# Minibinder edits against a cupredoxin domain-containing protein

The target is a cupredoxin domain-containing protein from Salsipaludibacter albus.

Target sequence: MRSSTVQLITLATVVALVACGDASPGAASTPDATSATPVATADSPTSEAAAVAIEAKALEWHYTPDAWTVAAGEAFTLEFNNAGGVEHDWTALKLEEDIEKLAEFEESKVLLEVAEVPSHESRTETFTIEEPGTYQVICTVSGHFNTGMAGTLTVE

Starting binder: SKYNVIKMEEELKKLPKKDKDKILADMGKAKTNKQMIAIIKKQKSLPQNVKDQFIMILEDGVEPYEIYQFVAWVRSQ

Structure prediction before any mutation:
């Protein structure tokens, strides 16, 4: 019933070779080409390293922690660690789609997920959520939500 | 979680290895939730609060294999 489709934001690390200076022309002698601070620099790498990380550890039959907060419109990285002996997942539902029993779950309610994580495996996924709100997170493995395996993702 | 899993782990850890081995041997025979519940009810070495929670977890729809794996994990600790 559940889609295994994980939305991976593929981070293509483009190692852009710094184009050397074609500023070669006789300009080579301009000593204080302060303008030659080709430090476009700064902009690039630091932004990419700044994504906020949240962690979720799954064990039978709960998450630790079971509440997370991220900033609307800013990328965050979920580090999901299945420390348990069985499969677990981390499935955030769309706003206004909260469930009370797993029988109410359907794939159309999924906002984003880390699906089908085998025992003792980890996944790292990067997401962005634009709309502020409080999102229900559940484990969709048979019976797990009914035991209380759920949490809350606050986007603010 | 509706269950005090940490407390269940603590209670299971107190059992002698021989008792955990017997519990696992019996649990390994279960193919259905009804069969696992029957096995759990017969386990003299399990504290009643652990039995009650395992039965409720099975009634929530957790598969019997997961109960087996939980006890096996505790034994390995």
């Amino acid at each position: 019933m559940r889609s295994s489709t994980v939305q991976l934001i593929t981070l293509a690390t483009v190692v852009a070779l710094v184009a050397c200076g074609d500023a070669s022309p006789g300009a080579a002698s301009t000593p204080d080409a302060t303008s030659a601070t080709p430090v476009a620099t700064a902009d690039s790498p630091t932004s990419e390293a700044a994504a906020v990380a949240i962690e979720a550890k799954a064990l039978e039959w709960h998450y630790t922690p079971d509440a997370w907060t991220v900033a609307a419109g800013e990328a965050f990285t979920l580090e999901f660690n299945n420390a348990g002996g069985v499969e677990h997942d981390w499935t955030a539902l769309k706003l206004e789609e909260d469930i009370e029993k797993l029988a109410e779950f359907e794939e159309s309610k999924v906002l984003l997920e880390v699906a089908e994580v085998p025992s003792h495996e980890s996944r790292t996924e990067t997401f962005t959520i634009e709309e502020p709100g409080t999102y229900q997170v559940i484990c969709t493995v048979s019976g797990h939500f009914n035991t209380g395996m759920a949490g809350t993702l606050t986007v603010e | 979680s509706k269950y005090n899993v940490i407390k269940m782990e603590e209670e299971l850890k107190k059992l002698p290895k021989k008792d955990k081995d017997k519990i696992l041997a019996d649990m390994g025979k279960a193919k259905t939730n009804k069969q696992m519940i029957a096995i759990i009810k017969k386990q003299k070495s399990l504290p009643q609060n652990v039995k009650d929670q395992f039965i409720m977890i099975l009634e929530d729809g957790v598969e019997p294999y997961e109960i087996y794996q939980f006890v096996a994990w505790v034994r390995s600790q």

All structures and binding outcomes described here were predicted by a model, not measured.

## The binder's N-terminal loop and helix 5

The first variant combined Tyr3→Asn and Glu66→Tyr. The binder's Tyr3 had rested against the target's Thr147, while Glu66, in helix 5, had hydrogen-bonded to the target's Trp61 and His144 and packed against Val86 and His144. Predicted binding was greatly reduced from the start, and the model could not place the binder reliably. Either the lost ring at position 3 or the lost carboxylate at 66 could have been responsible.

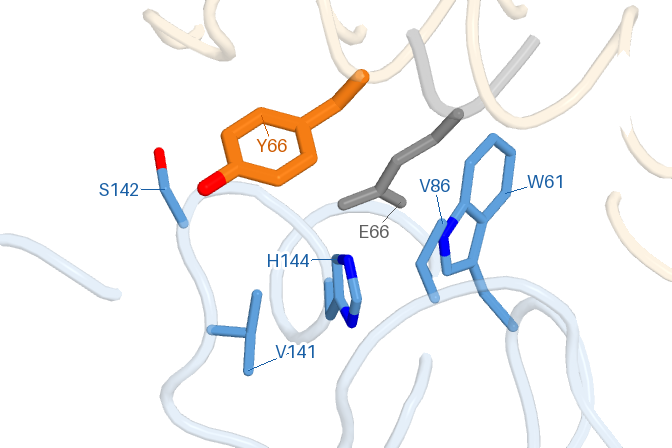
Glu66→Tyr near the target's Trp61, Val86 and His144, with the old side chain gray, the new one orange and target residues blue. Here and below, any dashes link polar atoms that lie close in one sampled model; a bond that most other predictions lack is treated as absent in the text.

Tyr3→Arg and Glu66→Arg replaced the same ring and carboxylate with long, positive side chains. Again computed binding fell far below the starting design's, with no dependable pose. Arginine cannot accept hydrogen bonds as glutamate does, although the paired edits left the cause open.

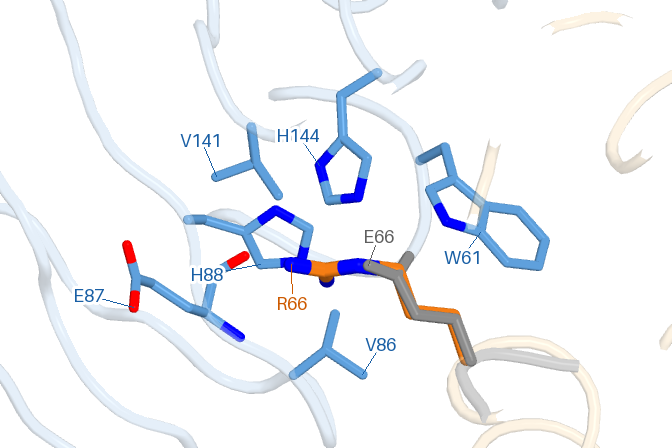
Glu66→Arg, laid onto the earlier pose, near the target's Trp61, Val86, Glu87 and His144.

Pro64→Tyr and Phe70→Tyr both lay in helix 5. Pro64 had made no consistent contact, and Phe70 had leaned on the target's Trp61. Predicted binding was improved, and this became the best design so far. Tyr64 stayed clear of the target, but Tyr70 reached its Glu60 as well as Trp61, and the binder's Trp73 settled against Gly84 and Gly85. Glu66 gave up its bond to Trp61 and its packing on His144, while keeping the His144 hydrogen bond. A polar-tipped ring may suit the edge near Glu60, though removing proline could also have altered the helix.

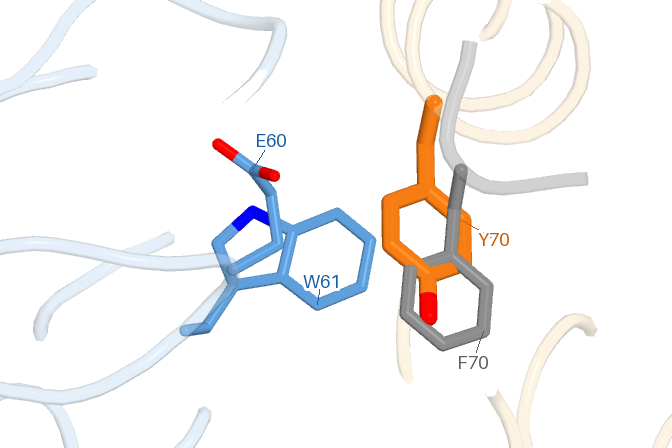
Phe70→Tyr beside the target's Glu60 and Trp61.

Ser1→Ala and Glu66→Leu were tried on that design. Ser1 had hydrogen-bonded to the target backbone at Trp61, Thr147 and Gly148, and Glu66 had engaged Val86 and His144. The variant was expected to be a much weaker binder, and its placement was uncertain. Both edits removed hydrogen-bonding side chains, so neither could be singled out.

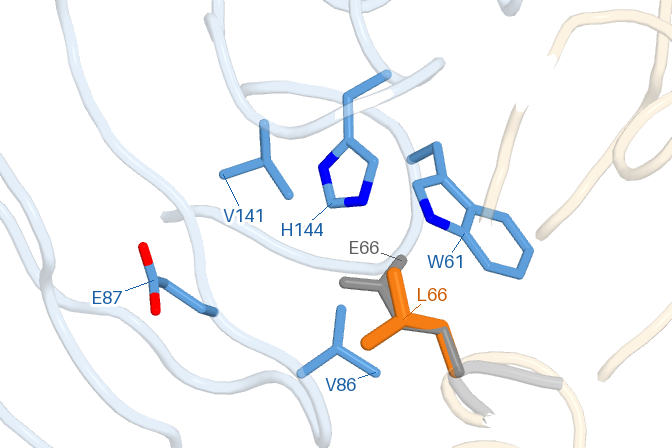
Glu66→Leu, laid onto the earlier pose, near the target's Trp61, Val86 and His144.

Next came Lys2→Gln with Trp73→Thr. Lys2 had bonded to the target backbone at Asn146 and Thr147, and Trp73 had covered Leu59, Gly84 and Gly85. Computed binding went down sharply, and no reliable complex emerged. Glycines leave backbone exposed for a flat ring to lie on, which threonine probably could not cover, but the Lys2 edit may have contributed.

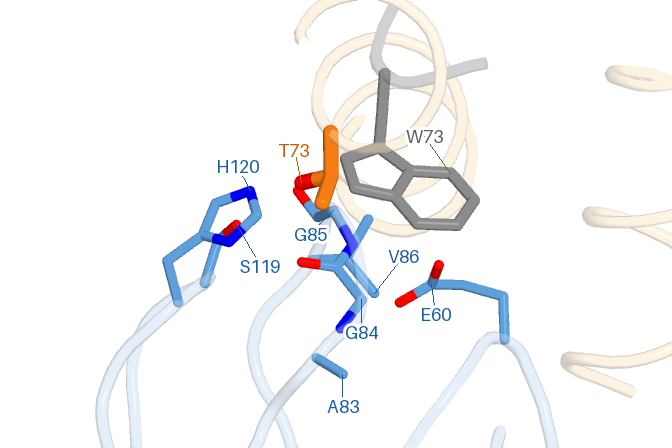
Trp73→Thr, laid onto the earlier pose, near the target's Ala83, Gly84 and Gly85.

## Helix 1 and the binder's loop at Val62

Val5→Leu lengthened a helix 1 side chain that had touched the target's Glu60 and His62. This variant scored above the best design so far in predicted binding and replaced it. Leu5 packed against the target's Trp61 instead, and the binder's Trp73 gained a hydrogen bond to the Ala83 backbone. The extra reach probably let a nonpolar side chain meet the indole, a better partner than a charged glutamate. Ser1 lost its bonds to Trp61 and Gly148, and Lys2 its bond to Asn146, suggesting that these were dispensable.

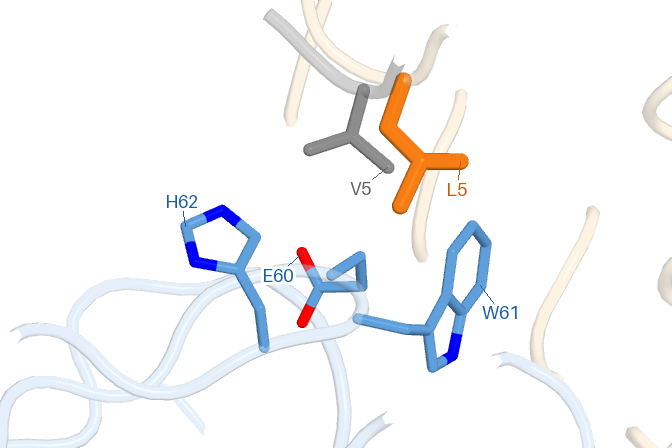
Val5→Leu beside the target's Glu60, Trp61 and His62.

With Leu5 carried forward, Val62→Gln was paired with Glu66→Phe. Val62 had sat against the target's Gly143, close to the His144 that Glu66 bonded. Predicted binding was heavily reduced, and the model found no convincing arrangement. A polar group replacing a snug nonpolar one, or a ring replacing the carboxylate, could each have disturbed this patch.

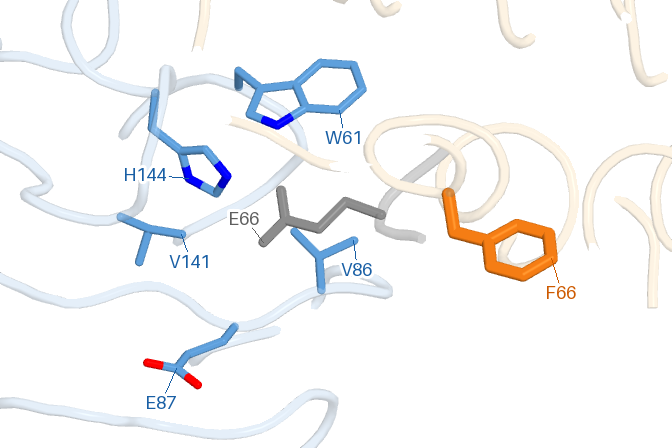
Glu66→Phe, laid onto the earlier pose, near the target's Trp61, Val86 and His144.

Val62→His and Trp73→Thr changed the residue on the target's Gly143 and the one that covered Leu59, Gly84 and Gly85 while bonding to the Ala83 and Gly84 backbone. The result was expected to be a far weaker binder. His62 hydrogen-bonded to Trp61, Gly143 and Thr147 and packed against His144, but Thr73 only grazed Gly84, Gly85 and His120, and the binder's Asp60 lost Thr147. Losing the indole was a plausible cause, though it was not isolated. The new hydrogen bonds did not rescue the pair.

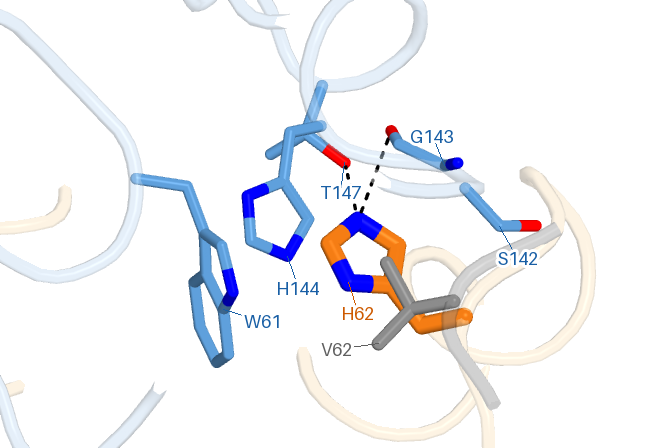
Val62→His among the target's Trp61, Gly143, His144 and Thr147.

## The faces of helices 4 and 5

Glu66→Val came with Gln69→Met. Beside Glu66 and its bond to the target's His144, Gln69 had only brushed Gly85 and Val86. Computed binding dropped steeply, leaving no trustworthy pose. Making both positions nonpolar removed the means of bonding to His144, although the effect of Met69 was unknown.

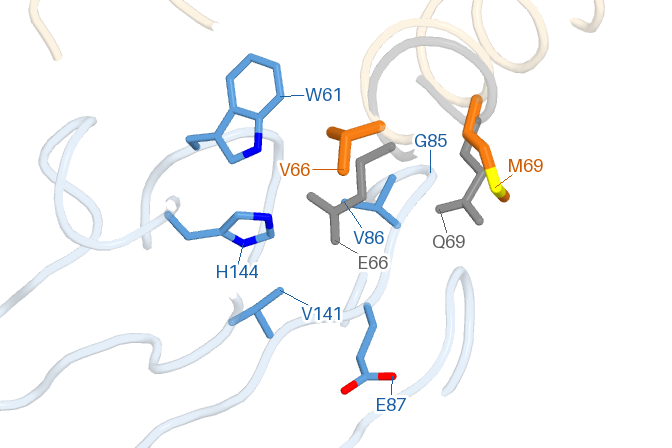
Glu66→Val and Gln69→Met near the target's Gly85, Val86 and His144.

Gln69→Lys alone put a positive charge at that light contact with the target's Gly85 and Val86. Predicted binding was reduced. Lys69 skimmed the same residues, so the contacts did not explain the decline.

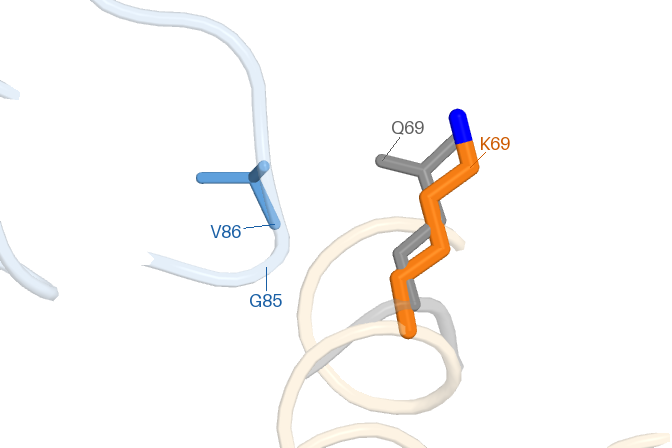
Gln69→Lys beside the target's Gly85 and Val86.

Tyr3→Phe and Ile57→Leu were both conservative edits. Tyr3 had touched the target's Thr147, and Ile57, in helix 4, had packed against Trp61 and Thr147. In predicted binding, the pair scored below the best design so far. Leu57 kept both partners, whereas Phe3 had no lasting contact. The hydroxyl may have helped position the ring, but leucine's different shape could also have mattered.

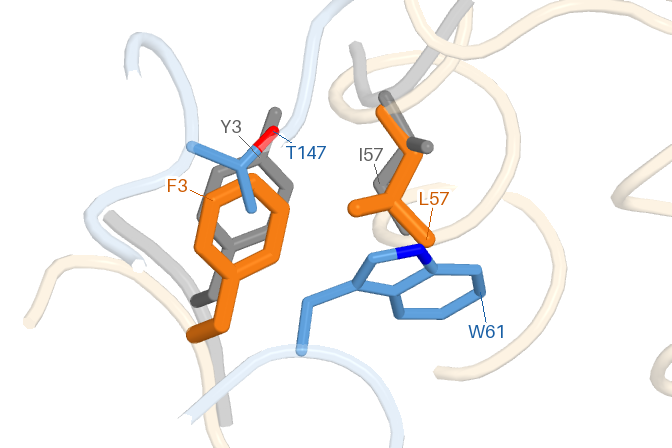
Ile57→Leu and Tyr3→Phe near the target's Trp61 and Thr147.

Ile57→Thr was then combined with Asp60→Tyr. Asp60 had packed against the target's Asn146 and Thr147 and bonded to Asn146 through its own backbone, next to Ile57's contacts with Trp61 and Thr147. Computed binding went down by a wide margin, and the binder had no settled position. Threonine offered Trp61 less nonpolar surface, and tyrosine may have crowded Asn146.

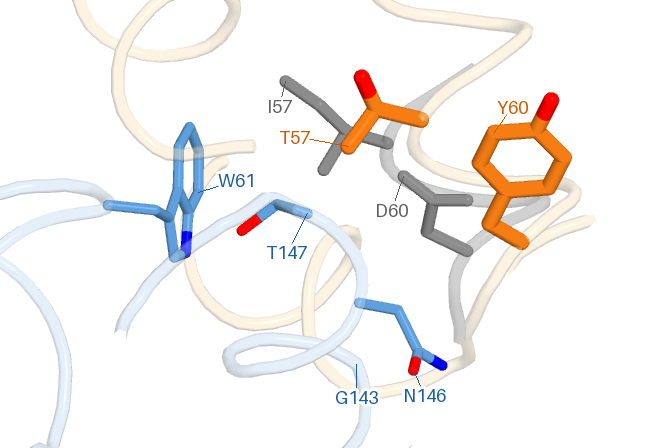
Asp60→Tyr and Ile57→Thr, laid onto the earlier pose, near the target's Trp61, Asn146 and Thr147.

Glu66→Ile changed only the residue that touched the target's Val86 and bonded to His144. Predicted binding was greatly reduced, with no reliable pose. An edit at position 66 was therefore enough to cause such a drop, probably because isoleucine cannot supply the polar contact.

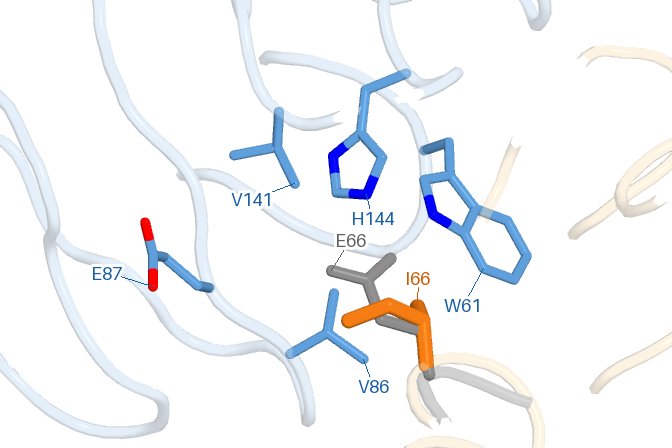
Glu66→Ile, laid onto the earlier pose, near the target's Trp61, Val86 and His144.

Asp60→Glu lengthened the side chain against the target's Asn146 and Thr147, while Glu66→Lys reversed the charge facing His144. This variant was expected to bind much more weakly and could not be placed with confidence. That matched the other Glu66 replacements and revealed little about glutamate at binder position 60.

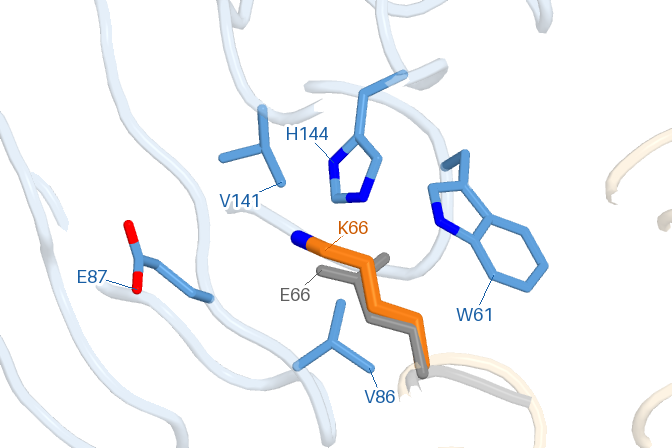
Glu66→Lys, laid onto the earlier pose, near the target's Val86, Glu87 and His144.

Gln69→Phe put a ring where glutamine had lightly met the target's Gly85 and Val86. Computed binding fell a long way. Phe69 still hardly touched them, and the binder's Glu66 even regained its bond to Trp61. The contacts offered no clear reason, though the ring may have been left largely exposed.

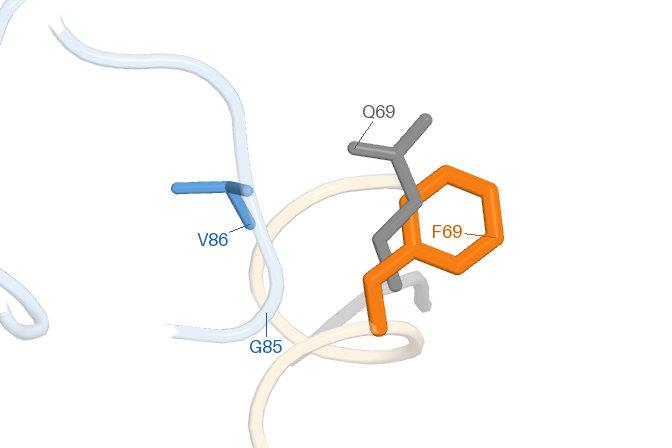
Gln69→Phe beside the target's Gly85 and Val86.

Glu66→Met placed a flexible, uncharged side chain of similar length at the contact with the target's Val86 and His144. Its predicted binding scored far below that of the best design so far. Met66 packed against Val86, Val141 and His144 but made no hydrogen bond. Broader packing apparently could not substitute for the carboxylate.

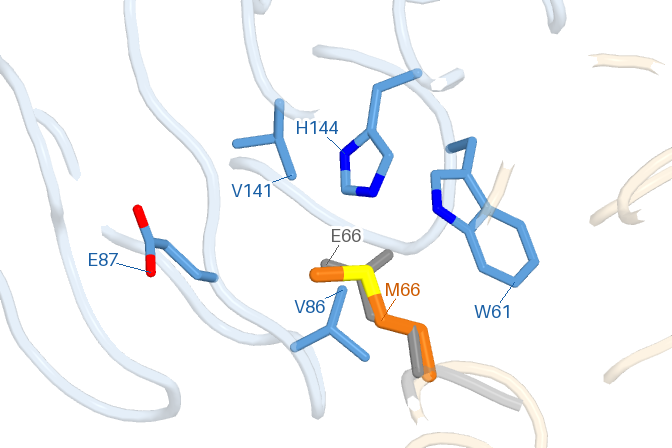
Glu66→Met among the target's Val86, Val141 and His144.

## The loop between helices 4 and 5

Gly61→Lys added a side chain where the binder's backbone had hydrogen-bonded to the target's Ser142. Predicted binding was sharply reduced, and no dependable pose was found. The turn may need glycine's backbone freedom, or may lie too close to the target to admit lysine.

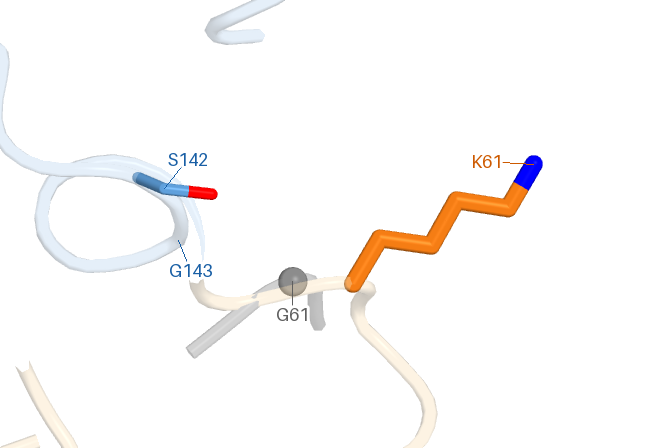
Gly61→Lys, laid onto the earlier pose, near the target's Ser142 and Gly143.

Val62→Thr swapped a methyl for a hydroxyl in the side chain resting on the target's Gly143. Computed binding went down. Thr62 made only glancing contacts with Trp61, Ser142, Gly143, His144 and Thr147. The binder's Asp60 also lost Thr147, and Trp73 lost its bond to Ala83. Since the shape hardly changed, valine's nonpolar character probably helped seat this loop.

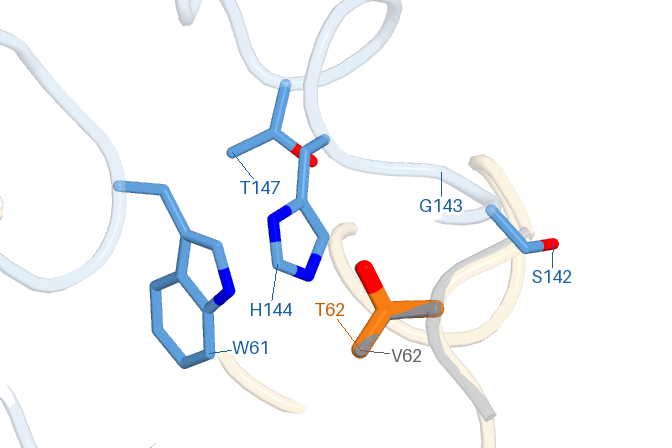
Val62→Thr among the target's Trp61, Ser142, Gly143, His144 and Thr147.

## What the target wants

The best design overall carried Val5→Leu, Pro64→Tyr and Phe70→Tyr. Its predicted binding was greatly improved over the start, and its interface was modelled with confidence.

Final binder: SKYNLIKMEEELKKLPKKDKDKILADMGKAKTNKQMIAIIKKQKSLPQNVKDQFIMILEDGVEYYEIYQYVAWVRSQ

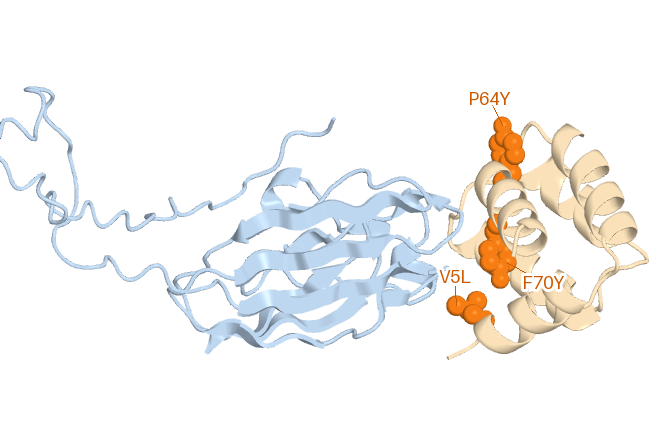
The whole final complex, with the target pale blue, the binder pale orange and side chains that differ from the start as orange spheres.

The predictions favored surrounding the target's Trp61 with nonpolar and aromatic side chains, supplied by the binder's Leu5, Ile57 and Tyr70. They also favored a large flat ring, Trp73, over the target's Gly84 and Gly85. Along the target's Ser142 to Thr147, they favored glycine at binder position 61 and a compact nonpolar residue at 62, with Asp60 against Asn146 and Tyr3 against Thr147. The evidence for positions 3, 57, 60, 70 and 73 came only from paired edits and was less certain.

The clearest predicted preference was for the binder's Glu66, hydrogen-bonded to the target's His144. Every variant replacing it fared far worse, including both that changed nothing else. The predictions argued for keeping that carboxylate, and for avoiding lysine at binder position 61, polar side chains at 62, a small residue at 73, and lysine or phenylalanine in place of Gln69.